# Fitting a nanobody to a pentapeptide repeat protein

An asparagine in one of the target's strands lies against the long CDR3 loop of the starting nanobody, its binder. The target is a *Corynebacterium* protein, possibly a single domain, with eight pentapeptide repeats.

Target sequence: MKSVKSGITRPVLKGGMIESISFEGEDLSNLLSGSAYFRLVSFERAVLVKANFIGSEFKGVSFAFADLRRARFDATNAYDCDFRGADVRGALLPGKPEEYAHHEGMIYDETTEFEY

Starting nanobody: QVQLVESGGGLVQPGGSLRLSCVASGFTISSYSMNWFRQAPGKEREFVAGVGRSGGRTYYADSVKGRFTVSRDDAKNTVYLQMNSLKPEDTGVYYCKRIVRKDGTELWGQGTQVTVSS

Here is the predicted structure of the unmutated complex.
Amino acid sequence: MKSVKSGITRPVLKGGMIESISFEGEDLSNLLSGSAYFRLVSFERAVLVKANFIGSEFKGVSFAFADLRRARFDATNAYDCDFRGADVRGALLPGKPEEYAHHEGMIYDETTEFEY
Amino acid sequence: QVQLVESGGGLVQPGGSLRLSCVASGFTISSYSMNWFRQAPGKEREFVAGVGRSGGRTYYADSVKGRFTVSRDDAKNTVYLQMNSLKPEDTGVYYCKRIVRKDGTELWGQGTQVTVSS
């Protein structure tokens, strides 16, 4: 995975199982990670602006305090996921906050969409 | 017994069409989003298309946009995938999956083989 510089390279997490790994605090802006299966993964405090997770699955994943502005969770499933303090303005998120394991302090507004 | 059963796969020439069905039994699909995935030999499963609850939004992988259409008929407890303009790279086993957020259970069908070959 390479750092994005001037928008010419996107970080990529290829499909398949991504398990028991921490990306805490990582800058993963514009991440392409569709059709992946995330289990017991931390994106705590990660920068995930415009990340694209289309068709991915999340079990026991933390997005606590992550920057998820404009992230896309189209057609995803999120079970036992932590969104505390995440900034989700402009994002499309799976389900509704009351369905998440934790959602206290999420930052959202009228630009945020929830897919249920 | 709760299950999903896919059907409608087969051998087809490039440019051809197939319509896949996914019939649910043991539960009603009306409360669930439903996705289609596929897996070619030696590759990971990949998302193909999905449909939200009760005639909700549809979603497509870039590789199938404009060629595939996902739909649901809740009265028949069935999800469909209409596949047009098929290409050899669409070859694989196609699975449907129920999306459940509450309890982490996974429900996949057993799959139906699609082979696109000249």
């Amino acid at each position: 995975m390479k750092s994005v510089k001037s928008g010419i390279t996107r970080p990529v997490l290829k499909g398949g199982m991504i398990e028991s790994i921490s990306f805490e605090g990582e800058d993963l802006s514009n991440l392409l990670s569709g059709s992946a299966y995330f289990r017991l993964v931390s994106f705590e405090r990660a920068v995930l602006v415009k990340a694209n997770f289309i068709g991915s699955e999340f079990k026991g994943v933390s997005f606590a305090f992550a920057d998820l502005r404009r992230a896309r969770f189209d057609a995803t499933n999120a079970y036992d996921c932590d969104f505390r303090g995440a900034d989700v303005r402009g994002a499309l998120l799976p389900g509704k906050p009351e369905e998440y394991a934790h959602h206290e302090g999420m930052i959202y507004d009228e630009t945020t969409e929830f897919e249920y | 017994q709760v299950q999903l059963v896919e059907s409608g796969g087969g051998l087809v020439q490039p440019g051809g069409s197939l319509r896949l069905s996914c019939v649910a039994s043991g539960f009603t699909i009306s409360s669930y989003s439903m996705n289609w995935f596929r897996q070619a030999p030696g590759k990971e499963r990949e998302f193909v298309a999905g449909v939200g609850r009760s005639g909700g939004r549809t979603y497509y992988a870039d590789s199938v946009k404009g060629r595939f259409t996902v739909s649901r008929d809740d009265a028949k407890n069935t999800v469909y995938l209409q596949m047009n303009s098929l290409k050899p790279e669409d070859t694989g086993v196609y699975y449907c999956k129920r999306i459940v957020r509450k309890d982490g259970t996974e429900l996949w069908g057993q799959g139906t083989q699609v082979t696109v070959s000249s």

Every structure and binding effect here is computed, and none is measured. Numbering runs sequentially along each chain, without an antibody numbering scheme.

That asparagine is the target's Asn77, touched by the binder's Ile99 and Val100. Nearby, binder Lys97 forms a salt bridge with target Glu57, and binder Asn35 hydrogen-bonds to the backbone of target Ala75. Each variant makes replacements in the parent, the best binder so far, and is compared with it.

## 1. Positions 52, 102 and 104

Is the predicted effect of Gly52Arg + Lys102Gly + Gly104Pro on affinity enhancing, neutral or detrimental? Strongly enhancing.

In CDR2, Arg52 reaches the target's Glu115, where glycine had no stable contact. In CDR3, Lys102 only grazed target Tyr79, whereas the backbones of Gly102 and Asp103 now hydrogen-bond to target Asn77. Pro104 trades a backbone bond to target Lys59 for packing against Tyr79. Binder Arg101 leaves the target's Thr76 and Pro94 for its Glu99 and Tyr116.

Flexible glycine and rigid proline may together shape the loop, though no replacement can be credited alone. This variant becomes the parent.

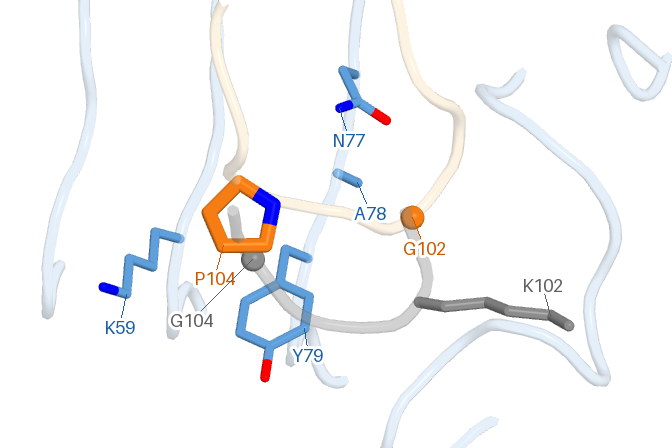
Lys102Gly and Gly104Pro near target Asn77 and Tyr79, with old side chains gray, new ones orange and target residues blue. In every panel, a dashed line is a polar contact in that particular model; the discussion ignores those that don't recur across predictions.

## 2. Positions 33, 57 and 59

Does Ser33Asn + Arg57Lys + Tyr59Val push predicted affinity up or down? Up.

Asn33 brushes the target's Tyr116 from CDR1, where serine had no stable contact. In CDR2, Lys57 keeps the salt bridge to target Glu113 without arginine's close approach to target Arg72, which may ease repulsion. Val59 retains tyrosine's contact with target Asp74 but not with Ala75. All three replacements carry forward.

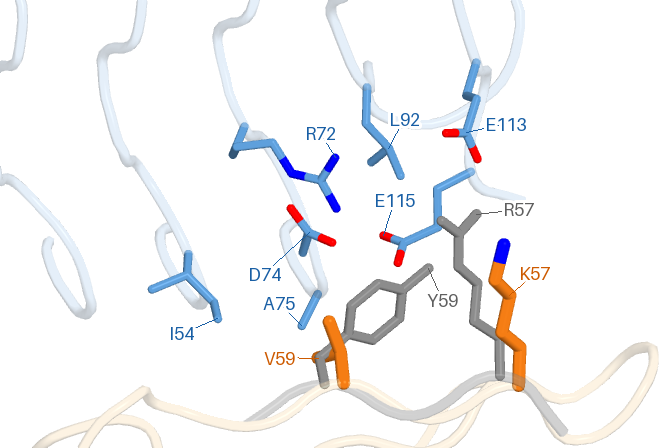
Tyr59Val and Arg57Lys near target Arg72, Asp74, Ala75 and Glu113.

## 3. Position 59

If we make Val59Leu, do we lose affinity? Yes, predicted affinity falls sharply.

Both side chains rest against the target's Asp74, so the contacts do not explain the loss. Valine branches closer to the backbone and may fit better, but size alone is an unlikely reason, since earlier parents carried tyrosine. Val59 stays.

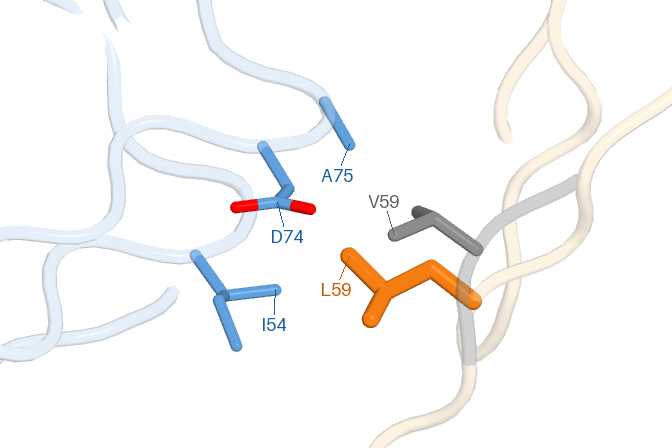
Val59Leu beside target Ile54, Asp74 and Ala75.

## 4. Positions 99, 101 and 103

Assume Ile99Ala + Arg101Val + Asp103Thr were introduced. Is binding predicted to drop? Yes, steeply.

Ala99 only skims the target's Asn77, against which isoleucine packed. Val101 exchanges target Gly95 and Tyr116 for Pro94 and Tyr100, still touching Glu99. Binder positions 102 and 103 both lose their backbone bonds to Asn77. Gly102 finds target Ala78 instead, which seemingly does not compensate. The parent stands.

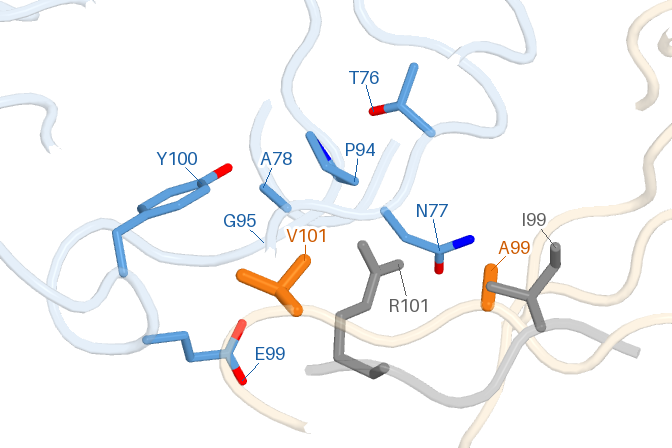
Arg101Val and Ile99Ala near target Asn77, Pro94, Gly95 and Glu99.

## 5. Positions 100, 102 and 104

How would you classify Val100Pro + Gly102Arg + Pro104Ser: enhancing, neutral or detrimental? Detrimental, the prediction says.

Pro100 and Arg102 both lie against the target's Tyr79, and Arg102 bonds to the backbone of target Glu99. However, both positions lose their backbone bonds to target Asn77, and Ser104 retains little of proline's packing on Tyr79. Crowding the aromatic ring appears a poor substitute for the parent's arrangement, which is kept.

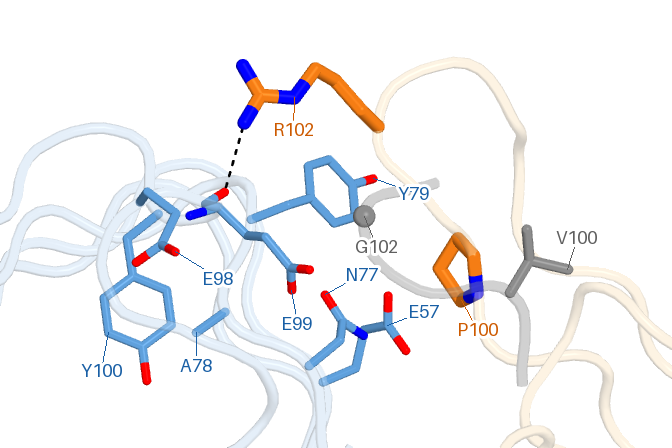
Gly102Arg and Val100Pro near target Asn77, Tyr79 and Glu99.

## 6. Positions 100, 101 and 103

Which way does Val100Glu + Arg101Asp + Asp103Thr move predicted affinity? Down, a long way.

Asp101 loses arginine's contacts with the target's Gly95, Glu99 and Tyr116, and Thr103 also disengages. Glu100 scarcely meets target Asn77, and all three of the loop's backbone bonds to it disappear. New negative charges probably suit a surface bearing glutamates poorly. Nothing carries forward.

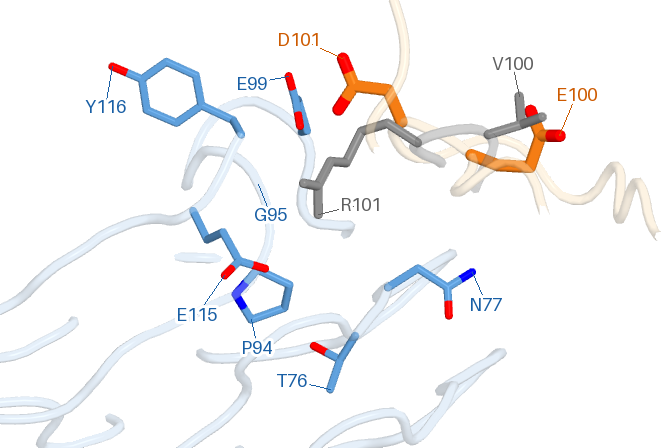
Arg101Asp and Val100Glu near target Asn77, Glu99, Glu115 and Tyr116.

## 7. Positions 99, 101 and 106

Do we lose affinity with Ile99Ser + Arg101His + Glu106Trp? Yes, heavily, by prediction.

Trp106 covers the target's Tyr37, Glu57 and Lys59, where glutamate only grazed Tyr37. His101 contacts target Ala78, Pro94 and Tyr100 but leaves Tyr116. Ser99 gives up most of isoleucine's packing on target Asn77, and binder Asn35 loses its bond to target Ala75. The added contacts seem not to offset those lost, and the parent remains.

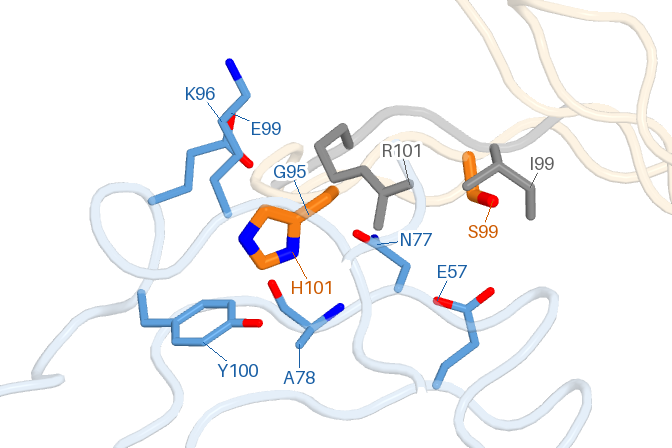
Arg101His and Ile99Ser near target Asn77, Ala78, Gly95 and Glu99.

## 8. Position 97

Suppose Lys97Asp is introduced. Is binding predicted to drop? Yes, by a large margin.

This charge reversal in CDR3 removes the salt bridge to the target's Glu57, and the short aspartate finds no partner. Further along, binder Arg101 leaves target Tyr116 and Gly102 loses its bond to target Asn77. The salt bridge therefore seems to help position the loop. Lys97 stays.

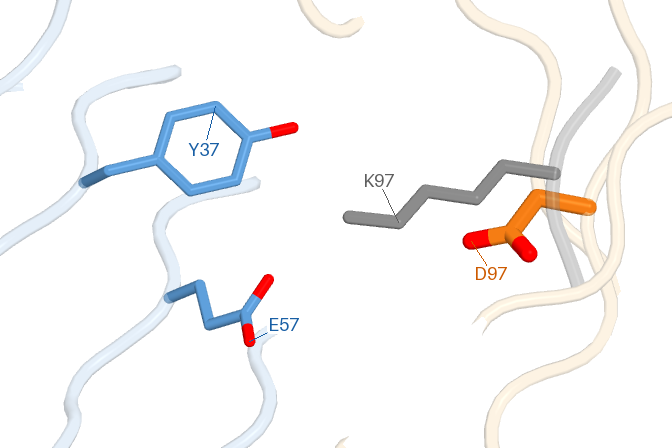
Lys97Asp facing target Tyr37 and Glu57.

## 9. Position 101

Is Arg101Tyr predicted to be enhancing, neutral or detrimental? About neutral.

Tyrosine keeps arginine's contacts with the target's Gly95 and Tyr116, leaves Glu99, and adds Pro94 and hydrogen bonds to Glu115. These gains may balance the backbone bonds to target Asn77 lost by binder Val100 and Gly102. Positive charge appears dispensable here if the side chain offers reach and polar bonding. The parent keeps Arg101.

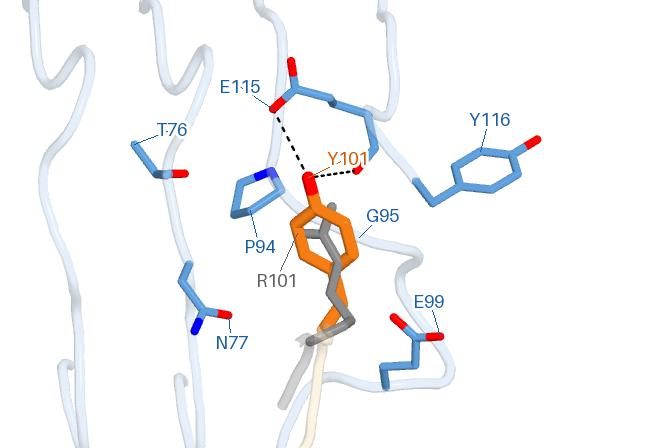
Arg101Tyr near target Pro94, Gly95, Glu115 and Tyr116.

## 10. Position 53

In your view, does Arg53Ser push affinity up or down? Up, according to the prediction.

This CDR2 arginine only brushed the target's Tyr116, and serine makes no lasting contact. Binder Val59 gains packing against target Ala75, while binder Lys57 loses its salt bridge to target Glu113. Shedding a long, little-used side chain may let the loop settle, though the contacts give no clear explanation. This variant becomes the parent.

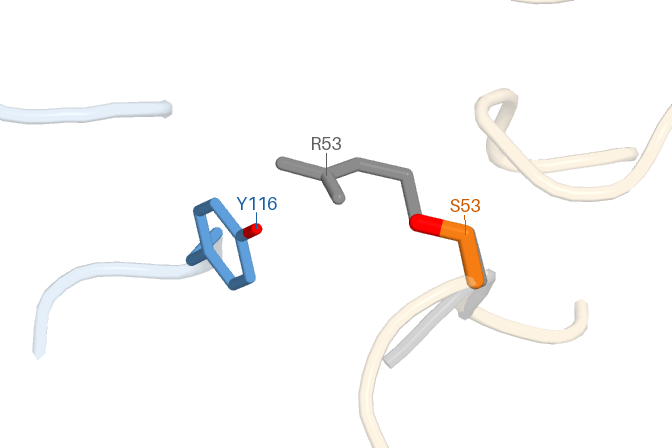
Arg53Ser near target Tyr116.

## 11. Position 101

If we make Arg101Pro, do we lose affinity? Yes, the predicted loss is large.

Arginine packs against the target's Gly95 and Tyr116 and forms a salt bridge with its Glu99. Proline only skims Asn77, Gly95 and Glu99. Unlike tyrosine, it probably lacks the reach to supply alternative contacts, and it also constrains the backbone. Arg101 stays.

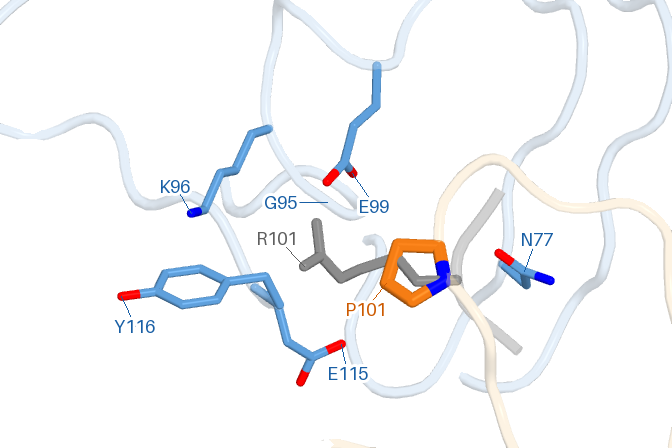
Arg101Pro near target Gly95, Glu99 and Tyr116.

## 12. Position 105

Assume Thr105Ile were introduced. Is binding predicted to drop? Yes, it is.

Neither side chain makes stable contact with the target, yet binder Asp103 loses its backbone bond to target Asn77. The effect is presumably indirect, with the loss of threonine's hydroxyl or the added bulk altering CDR3's shape. Thr105 stays.

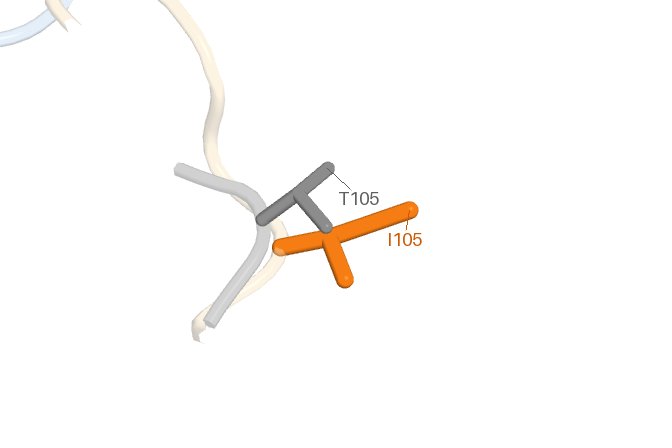
Thr105Ile, with no target residue close enough to be drawn.

## 13. Positions 33, 100 and 104

Would you call Asn33His + Val100Pro + Pro104Ser enhancing, neutral or detrimental? It is predicted to be strongly detrimental.

His33, like asparagine, only grazes the target's C-terminal end. Pro100, which has no backbone NH to donate, loses valine's bond to target Asn77, and Ser104 leaves target Tyr79. The nanobody shifts, and its Val59 comes off target Ile54 and Ala75. The two CDR3 replacements also appear in variant 5, which casts suspicion on them without separating their effects. The parent stands.

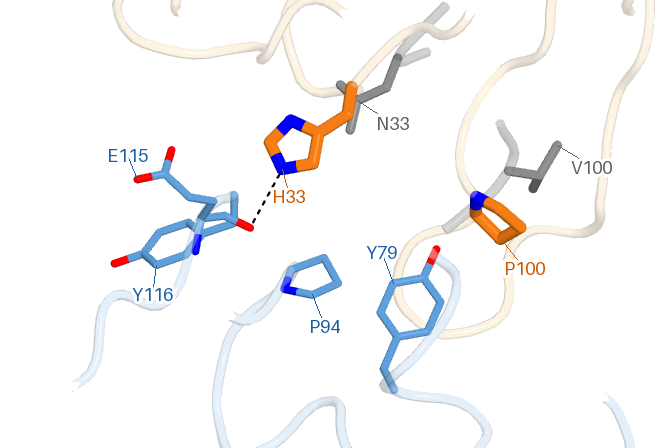
Val100Pro and Asn33His near target Tyr79, Glu115 and Tyr116.

## 14. Positions 33, 100 and 104

Does Asn33Ser + Val100Arg + Pro104Gly send predicted affinity up or down? Far down.

The nanobody shifts, and Ser33 hydrogen-bonds to the target's Glu115 and Tyr116, improving on asparagine's light touch. Arg100 trades its backbone bond to target Asn77 for contact with Tyr79, which Gly104 abandons. Binder Asn35 also loses target Ala75. Bonds gained at the edge apparently cannot repay these central losses, and the parent is retained.

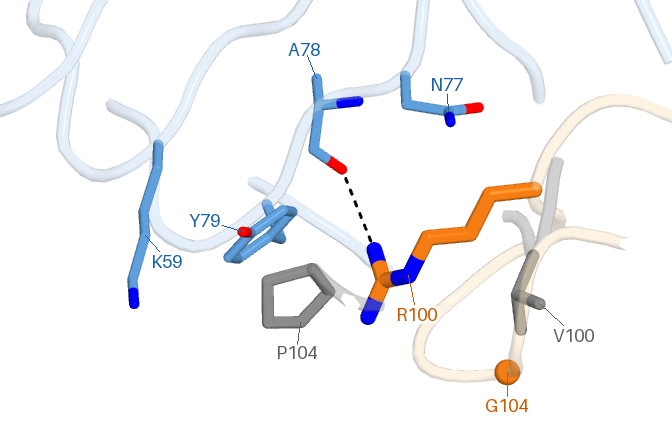
Val100Arg and Pro104Gly near target Asn77 and Tyr79.

## 15. Positions 35, 52 and 100

With Asn35Ser + Arg52His + Val100Thr, do we lose affinity? Yes, a steep fall is predicted.

His52 keeps arginine's packing on the target's Glu115 and adds a hydrogen bond. Thr100 keeps the backbone bond to target Asn77 and adds another bond. But the shorter Ser35 loses the bond to target Ala75, and binder Val59 leaves target Ile54 and Ala75. Loosening that patch is a plausible cause, though no replacement is tested alone. None is kept.

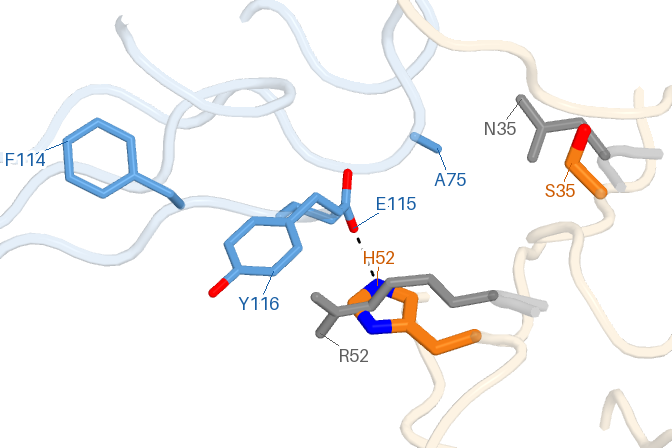
Arg52His and Asn35Ser near target Ala75 and Glu115.

## 16. Position 103

Suppose we introduce Asp103Pro. Is binding predicted to drop? Yes, it is predicted to weaken.

Proline gains packing against the target's Tyr79 but loses aspartate's backbone bond to target Asn77. Its ring replaces the backbone NH, so the exchange suggests that the hydrogen bond is worth more than the extra packing. Asp103 stays.

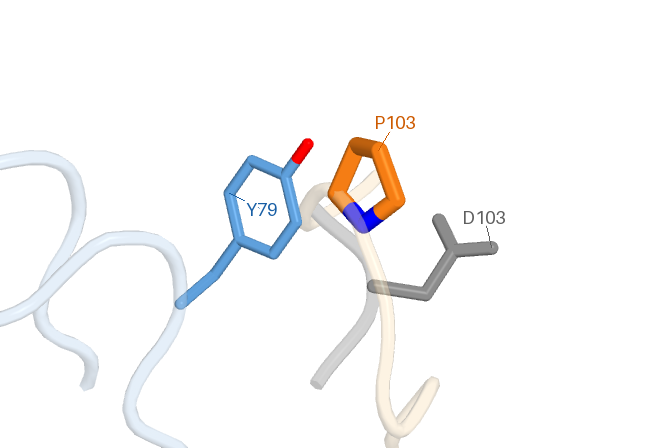
Asp103Pro beside target Tyr79.

## The resulting design

Variant 10 is the best overall, carrying Ser33Asn + Gly52Arg + Arg53Ser + Arg57Lys + Tyr59Val + Lys102Gly + Gly104Pro. It is predicted to bind far better than the starting nanobody, with a confidently modelled interface.

Final nanobody: QVQLVESGGGLVQPGGSLRLSCVASGFTISSYNMNWFRQAPGKEREFVAGVRSSGGKTVYADSVKGRFTVSRDDAKNTVYLQMNSLKPEDTGVYYCKRIVRGDPTELWGQGTQVTVSS

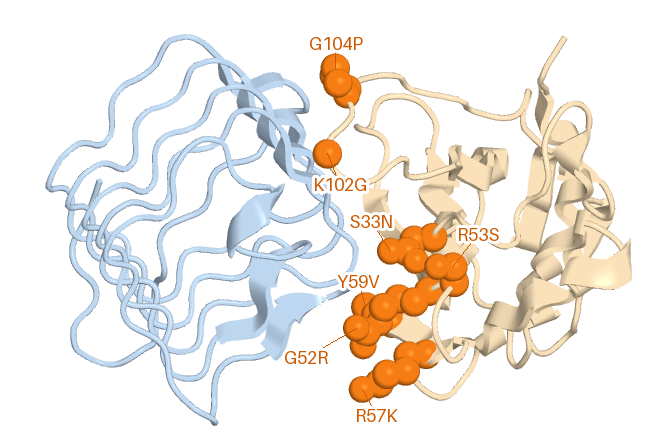
The final complex, with the target pale blue, the binder pale orange and side chains that differ from the start as orange spheres.

## What this target wants

The predictions favor a CDR3 that presents its backbone to the target's Asn77 through Val100, Gly102 and Asp103, with Ile99 packed alongside and Pro104 against target Tyr79. They also favor a positive side chain at binder position 97 for target Glu57, and a long, hydrogen-bonding one at 101, arginine or tyrosine, that reaches target Gly95 and Tyr116.

Outside CDR3, the favored binder places Asn35, Phe47 and compact Val59 around target Ala75, sets Arg52 against target Glu115, and has a small serine at 53. Several of these preferences rest on grouped replacements, and Phe47 is never varied.

The predictions disfavor aspartate at binder position 97, leucine at 59, proline at 101 or 103, and isoleucine at 105. Variants that shrink Ile99 or replace Pro104 also fare worse, though always alongside other changes. Extra contacts seldom help when they come at the expense of those around the target's Asn77 and Ala75.